Mutations in a nanobody against a Nitrobacteraceae DUF982 domain-containing protein

Target sequence: MGQMQRFEETEASTFTPVSLGYRQMASSLGKKASMSSDPREIRDLLDLAKSWLLLAENEELMASEARSMSARF

Starting nanobody (VHH), numbered sequentially along the chain: QVQLVESGGGLVQAGGSLRLSCAASGYTDSIRFAGWFRQAPGKEREGVAAMGSGGTSRLYADSVKGRFTISRDKGKNTVYLQMDSLKPEDTATYYCAAIVRDPNGTNSVHWGQGTQVTVSS

The two are predicted to dock like this:
Amino acid sequence: MGQMQRFEETEASTFTPVSLGYRQMASSLGKKASMSSDPREIRDLLDLAKSWLLLAENEELMASEARSMSARF
Amino acid sequence: QVQLVESGGGLVQAGGSLRLSCAASGYTDSIRFAGWFRQAPGKEREGVAAMGSGGTSRLYADSVKGRFTISRDKGKNTVYLQMDSLKPEDTATYYCAAIVRDPNGTNSVHWGQGTQVTVSS
């Protein structure tokens, strides 16, 4: 009986299957960066991870706008 | 002001190869990311391949590792996806996407129109 508490509303509440996939990609890149000792490789991996997060956020924003036109005041 | 155009799709037999191209035009200096995505009928869009802007970092979906290779030209205006050992499961519309950072620091995602890849068994 896994009950999800839904009383808290945030921008992150509009996760989608697509955006979660992108967030998993970002997480794996961040993990690889934490295991590296090469500063150039760390920078490349973190930059790529940030890009995946931006893609995820874009998908979530589009989903939020499609569901609620009056979301924010 | 950034436009992306994919090309190179088509119909190919299983085991065959295709090379997709994504040509960028406009204010391409503002591009911070480019990668390949695909969507098969009835499925969600998924990431296929991407490469880091600063070096040789590359990321591939597990389903395509060892068969697909992402690359770019020296000017960074064209990104390629070499697709070898194609399988019927690779049938999809393939898209390139870029993240563009405008002068105000705002990021936006730009998509190409897509190119169809159909792999027959």
């Amino acid at each position: 009986m896994g009950q999800m508490q839904r009383f808290e509303e945030t921008e992150a509440s509009t996760f989608t299957p697509v955006s979660l996939g992108y967030r998993q990609m970002a997480s794996s890149l961040g993990k690889k960066a934490s295991m590296s000792s090469d500063p150039r490789e760390i920078r490349d991996l973190l930059d790529l991870a940030k890009s995946w997060l931006l893609l995820a956020e874009n998908e979530e924003l589009m989903a939020s706008e499609a569901r609620s036109m009056s979301a924010r005041f | 002001q950034v436009q992306l155009v994919e090309s190179g799709g088509g119909l190919v037999q299983a085991g065959g190869s295709l090379r997709l191209s994504c040509a960028a035009s406009g204010y391409t200096d503002s591009i911070r990311f480019a990668g390949w995505f695909r969507q098969a009928p009835g499925k969600e869009r998924e990431g296929v391949a991407a490469m880091g802007s600063g070096g040789t970092s590359r990321l591939y979906a597990d389903s395509v590792k060892g068969r697909f290779t992402i690359s770019r030209d020296k000017g960074k205006n064209t990104v390629y996806l070499q697709m070898d050992s194609l399988k019927p499961e690779d049938t999809a519309t393939y898209y390139c996407a870029a993240i563009v950072r405008d002068p105000n620091g705002t990021n936006s995602v730009h998509w190409g129109q897509g190119t169809q890849v159909t792999v027959s068994s």

All structures and binding outcomes here are computational estimates, and none was measured.

1. The first candidate carried F33G, in CDR1 of the binder, where the phenylalanine had rested against target L48, S51 and L55. It was predicted to bind far more weakly than the starting design, and no reliable binding mode emerged. Glycine has no side chain, so the mutation probably emptied a central hydrophobic contact, and it may also have loosened the backbone. The starting design remained the lead.

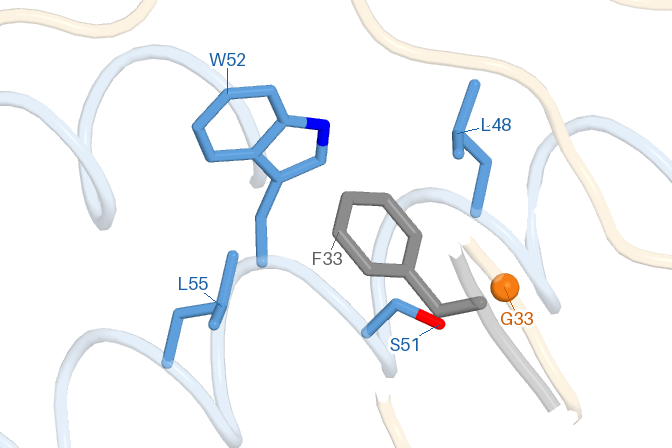
F33G overlaid on the earlier design's pose near target L48, S51, W52 and L55, with the old side chain gray, the new one orange and target residues blue. These views use one predicted model apiece and draw its polar contacts as dashes; a bond that most other predictions lack is treated as absent in the text.

2. G54Y+S57T changed CDR2, where G54 had only grazed target D44 and S57 had packed against it. The pair was predicted to boost binding and became the current lead. Y54 lay against target R43 and D44, hydrogen bonding to both. T57 added hydrogen bonds to D44 and reached target L48, while binder L59 traded target M25 for L48. Larger side chains offering both a hydroxyl and nonpolar surface plausibly suited this partly charged stretch of helix, although neither mutation was tested alone.

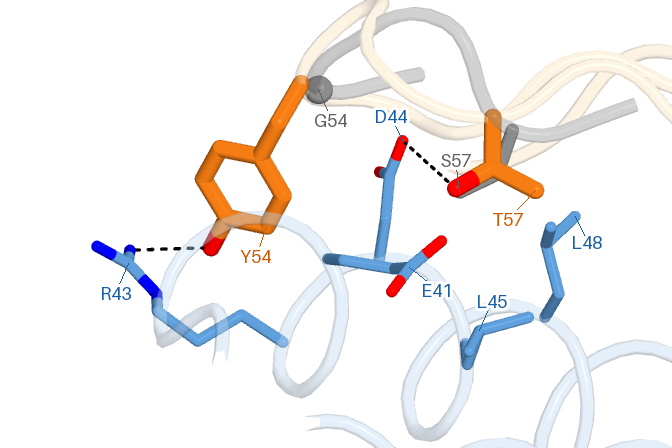
G54Y+S57T with target E41, R43, D44, L45 and L48.

3. T56R replaced a CDR2 threonine that had touched target R40 and hydrogen bonded to target D44. The candidate was predicted to bind more tightly and took over as lead. The arginine's own contacts did not explain this, since it lost those bonds and sat near the like charge of R40. Binder Y54 and T57 also gave up hydrogen bonds. The gain may have come from elsewhere: binder R32 formed a salt bridge with target D47, the binder S53 backbone bonded to D47, and binder R45 bonded to target Y22.

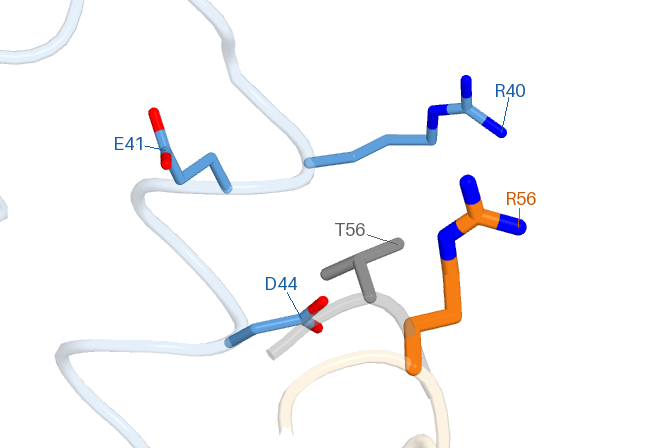
T56R with target R40, E41 and D44.

4. In S53T+I99V, the CDR2 serine had hydrogen bonded to target D47, and the CDR3 isoleucine had packed against target S51, L54 and L55. The combination was predicted to be neutral and was not kept. T53 still bonded to D47, but the shorter V99 reached only S51. Binder Y54 and T57 lost some contacts, while binder L59 picked up target W52, which may have offset part of the loss.

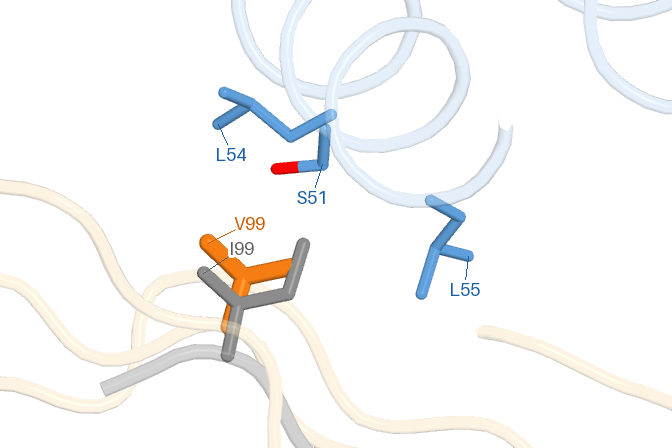
I99V with target S51, L54 and L55.

5. F33W+V109T altered two hydrophobic binder residues. F33 had contacted target L48, S51, W52 and L55, and V109 in CDR3 had contacted target L55 and N58. This candidate was a much poorer predicted binder than the current lead, with no dependable placement on the target, and was dropped. Tryptophan may have been too bulky for the space at 33, or the threonine hydroxyl may have been unwelcome beside L55. The two effects could not be separated.

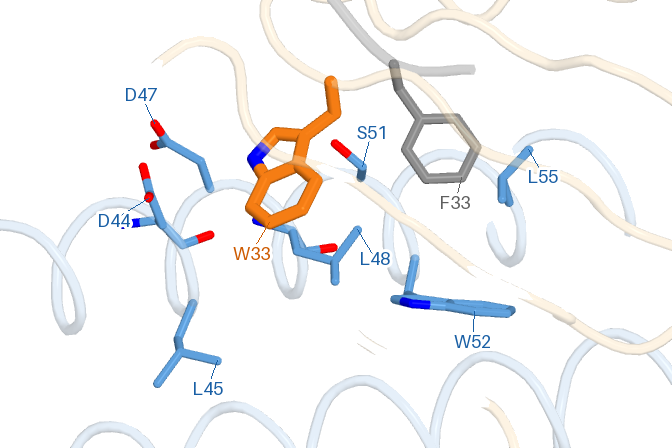
F33W with target D44, L45, D47, L48, S51, W52 and L55.

6. I99L returned to the CDR3 isoleucine lying against target S51, L54 and L55. Predicted binding was about the same, so the lead stood. Leucine kept S51 and L54, but the nanobody shifted on the target. Binder F33 lost target L48, S51 and W52, while binder A34 and A50 engaged W52 and binder S53 bonded to target D44. The new arrangement apparently replaced one set of contacts with another of similar value.

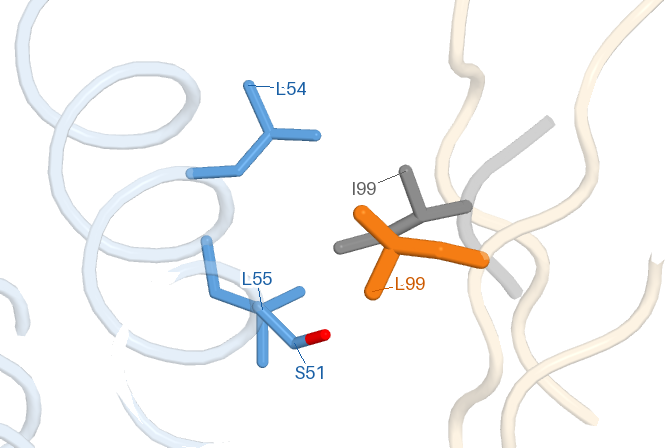
I99L with target S51, L54 and L55.

7. G52V put a side chain on a CDR2 glycine that had made only glancing contact with target D47 and L48. The mutation was predicted to be beneficial and joined the lead. V52 packed against target D44, D47 and L48, and the backbones of binder R56 and T57 bonded to D44. A small branched side chain probably filled a gap and settled the loop against the helix. That seemed to outweigh several losses, including the salt bridge between binder R32 and target D47.

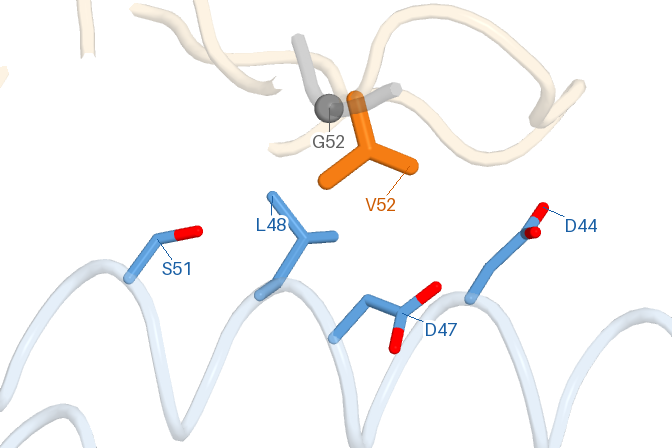
G52V with target D44, D47, L48 and S51.

8. T57R+N107I combined changes in CDR2 and CDR3. T57 had packed against target D44 and bonded to it through both backbone and side chain, while N107 had touched target L54. The pair was predicted to diminish binding sharply, gave no trustworthy model of the complex, and was set aside. Although arginine can pair with aspartate, its long side chain may have disrupted the close fit of threonine at D44. A contribution from N107I could not be excluded.

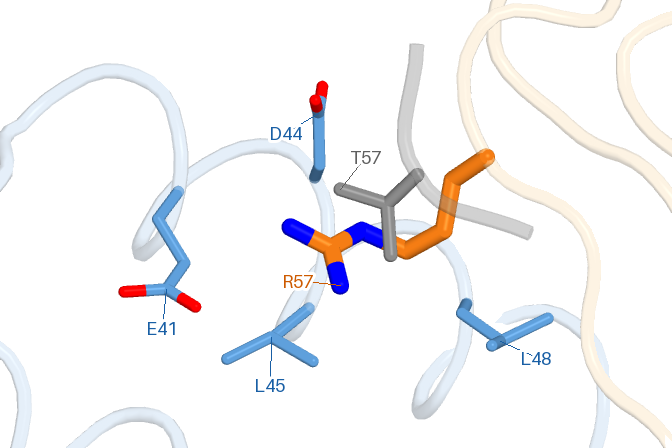
T57R with target E41, D44, L45 and L48.

9. A34V+N107Y paired a CDR1 alanine that had no persistent target contact with the CDR3 asparagine beside target L54. The candidate was predicted to bind about as well as the current lead, which was retained. V34 likewise made no lasting contact. Y107 kept L54 and both packed against and hydrogen bonded to target K50, but these additions brought no net benefit.

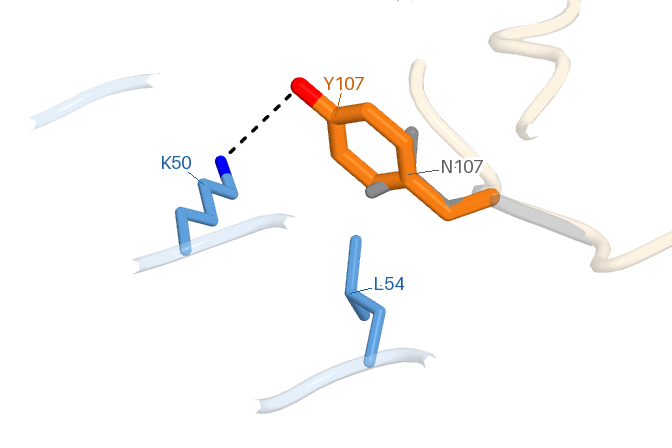
N107Y with target K50 and L54.

10. V52W enlarged the CDR2 valine that had sat against target D44, D47 and L48. It was predicted to bind worse, and valine stayed. The tryptophan hydrogen bonded to D47 and still packed against D47 and L48, but no longer against D44. With both glycine and tryptophan faring worse than valine, the likeliest reading was a space of limited size, which glycine underfilled and tryptophan crowded.

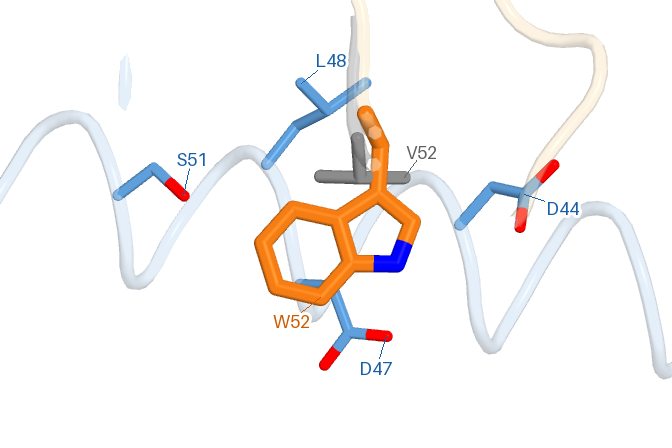
V52W with target D44, D47, L48 and S51.

11. N107Y was next made alone, replacing the CDR3 asparagine that touched target L54. The predicted effect was neutral, leaving the lead unchanged. The tyrosine again lay against target K50 and L54 and bonded to K50. This indicated that A34V had not masked a benefit in candidate 9. A hydrogen bond to a flexible lysine may be worth little when water can satisfy both partners.

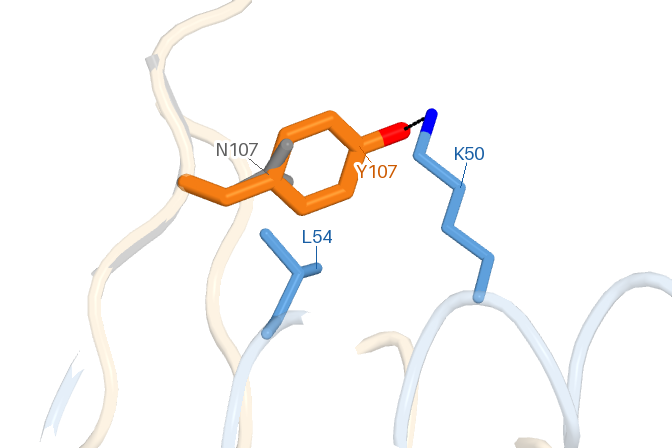
N107Y with target K50 and L54.

12. T106I changed a CDR3 threonine that had no regular contact with the target. It made little difference to predicted binding and was not adopted. The isoleucine did not engage the target either, although binder V109 gained a contact with target L54. The extra hydrophobic surface presumably had nothing to pack against.

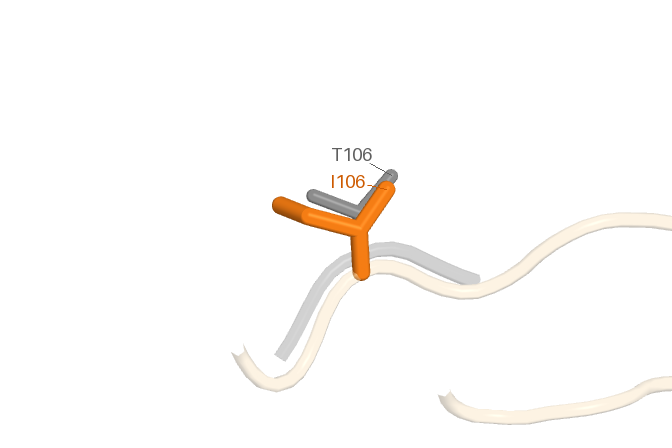
T106I, with no target residue near enough to be drawn.

13. N104R introduced a positive charge at a CDR3 position where asparagine had made no lasting target contact. The candidate was neither a better nor a poorer predicted binder, and the current lead was kept. Despite its length, arginine found no steady partner, and binder V109 again picked up target L54. This part of the loop probably lay outside the binding surface.

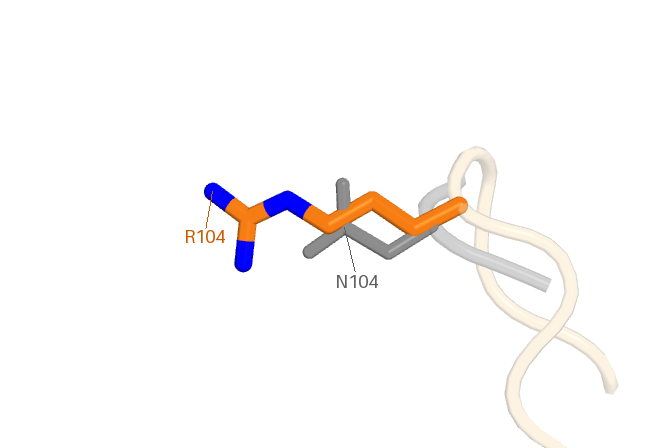
N104R, with no target residue near enough to be drawn.

14. A50V+L59Q altered both ends of CDR2. A50 had only brushed target L48 and W52, whereas L59 had packed against target L29 and L48. Together the mutations were predicted to be deleterious, and they were discarded. V50 packed against L48 and W52. Q59 left L48, contacted target M25 and L29, and hydrogen bonded to target S28, W52 and the M25 backbone. Meanwhile, binder R56 and T57 lost their backbone bonds to target D44. A polar amide may have been a poor substitute for leucine in this hydrophobic patch, or V50 may have nudged the loop away.

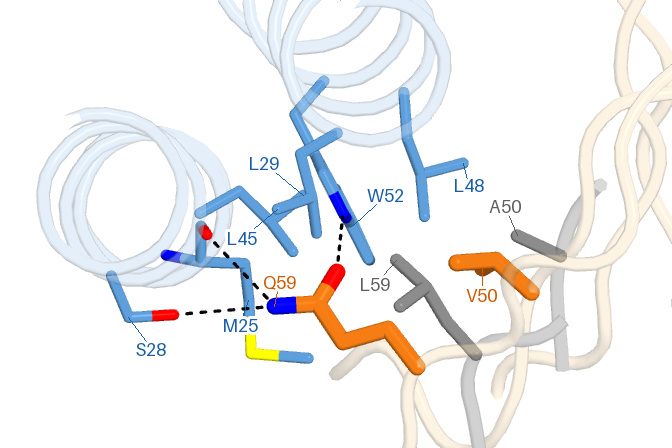
A50V+L59Q with target M25, S28, L29, L45, L48 and W52.

15. R56E reversed the charge of the CDR2 arginine, which had sat near target R40 and bonded through its backbone to target D44. Binding was predicted to be essentially unchanged, so arginine stayed. E56 kept the backbone bond and removed the like-charge pairing, but formed no salt bridge with R40. Charge therefore seemed to matter little here, and the earlier gain from T56R may have reflected replacing threonine more than adding a positive charge.

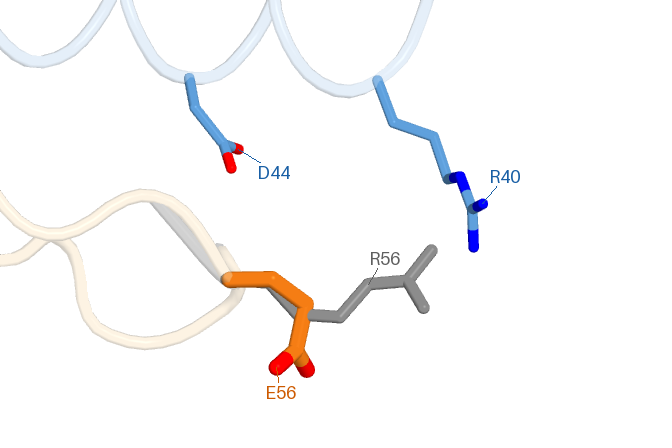
R56E with target R40 and D44.

16. S30G+N107Y changed a CDR1 serine with no consistent target contact, along with the CDR3 asparagine next to target L54. This pair was predicted to be neutral and was not carried forward. G30 stayed clear of the target, and Y107 made the same contacts with target K50 and L54 as before. Those contacts were reproducible but apparently added little.

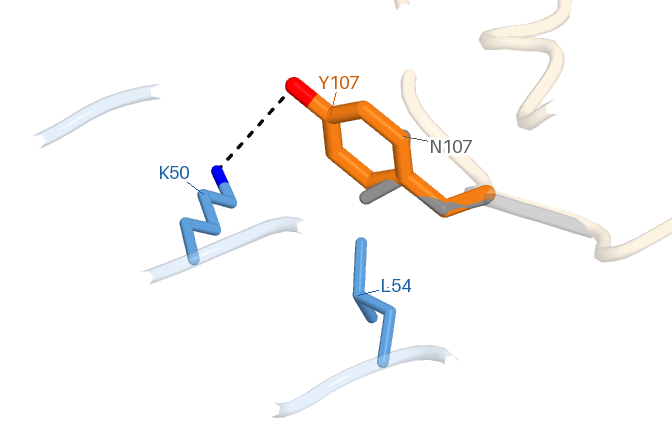
N107Y with target K50 and L54.

The best design overall was candidate 7, carrying G52V+G54Y+T56R+S57T, all in CDR2. It was predicted to bind far better than the starting nanobody, and its interface was modelled with confidence.

Final sequence: QVQLVESGGGLVQAGGSLRLSCAASGYTDSIRFAGWFRQAPGKEREGVAAMVSYGRTRLYADSVKGRFTISRDKGKNTVYLQMDSLKPEDTATYYCAAIVRDPNGTNSVHWGQGTQVTVSS

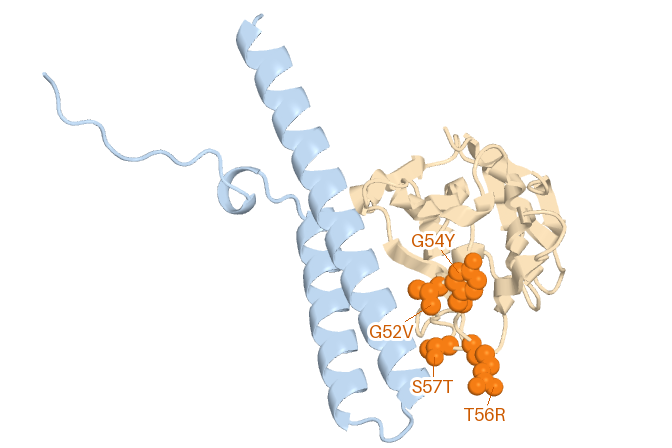
The whole final complex, with the target pale blue, the binder pale orange and the side chains that differ from the start as orange spheres.

Against this helical target, the predictions favor a binder that covers the hydrophobic surface around target L48, W52, L54 and L55 with well-fitted nonpolar side chains. Binder F33 appears central, and the models support keeping phenylalanine there. Binder L59, I99 and V109 extend that coverage, with some latitude among aliphatic residues at 99. The binder framework also takes part, although it was never varied: F37 meets target Y22, W52 and L55, E44 lies against target P17 and V18, and R45 bonds to target Y22 and forms a salt bridge with target E59.

Around target D44 and D47, the predictions favor a closely seated CDR2, with a small branched side chain at binder position 52, threonine at 57, and backbone hydrogen bonds from 56 and 57 to D44. Either charge is tolerated at binder position 56. Binder Y54 arrived with T57 but has no steady contact in the final model, so its contribution is uncertain.

The predictions argue against removing the ring at binder position 33 or placing tryptophan at 52. They also disfavor F33W+V109T, T57R+N107I and A50V+L59Q, without identifying the responsible member of each pair. Little is expected from changes at binder positions 30, 34, 104 and 106, or from reaching target K50 with a tyrosine at 107. In these models, a good fit and an intact set of bonds to target D44 appear to matter more than added bulk or extra hydrogen bonds elsewhere.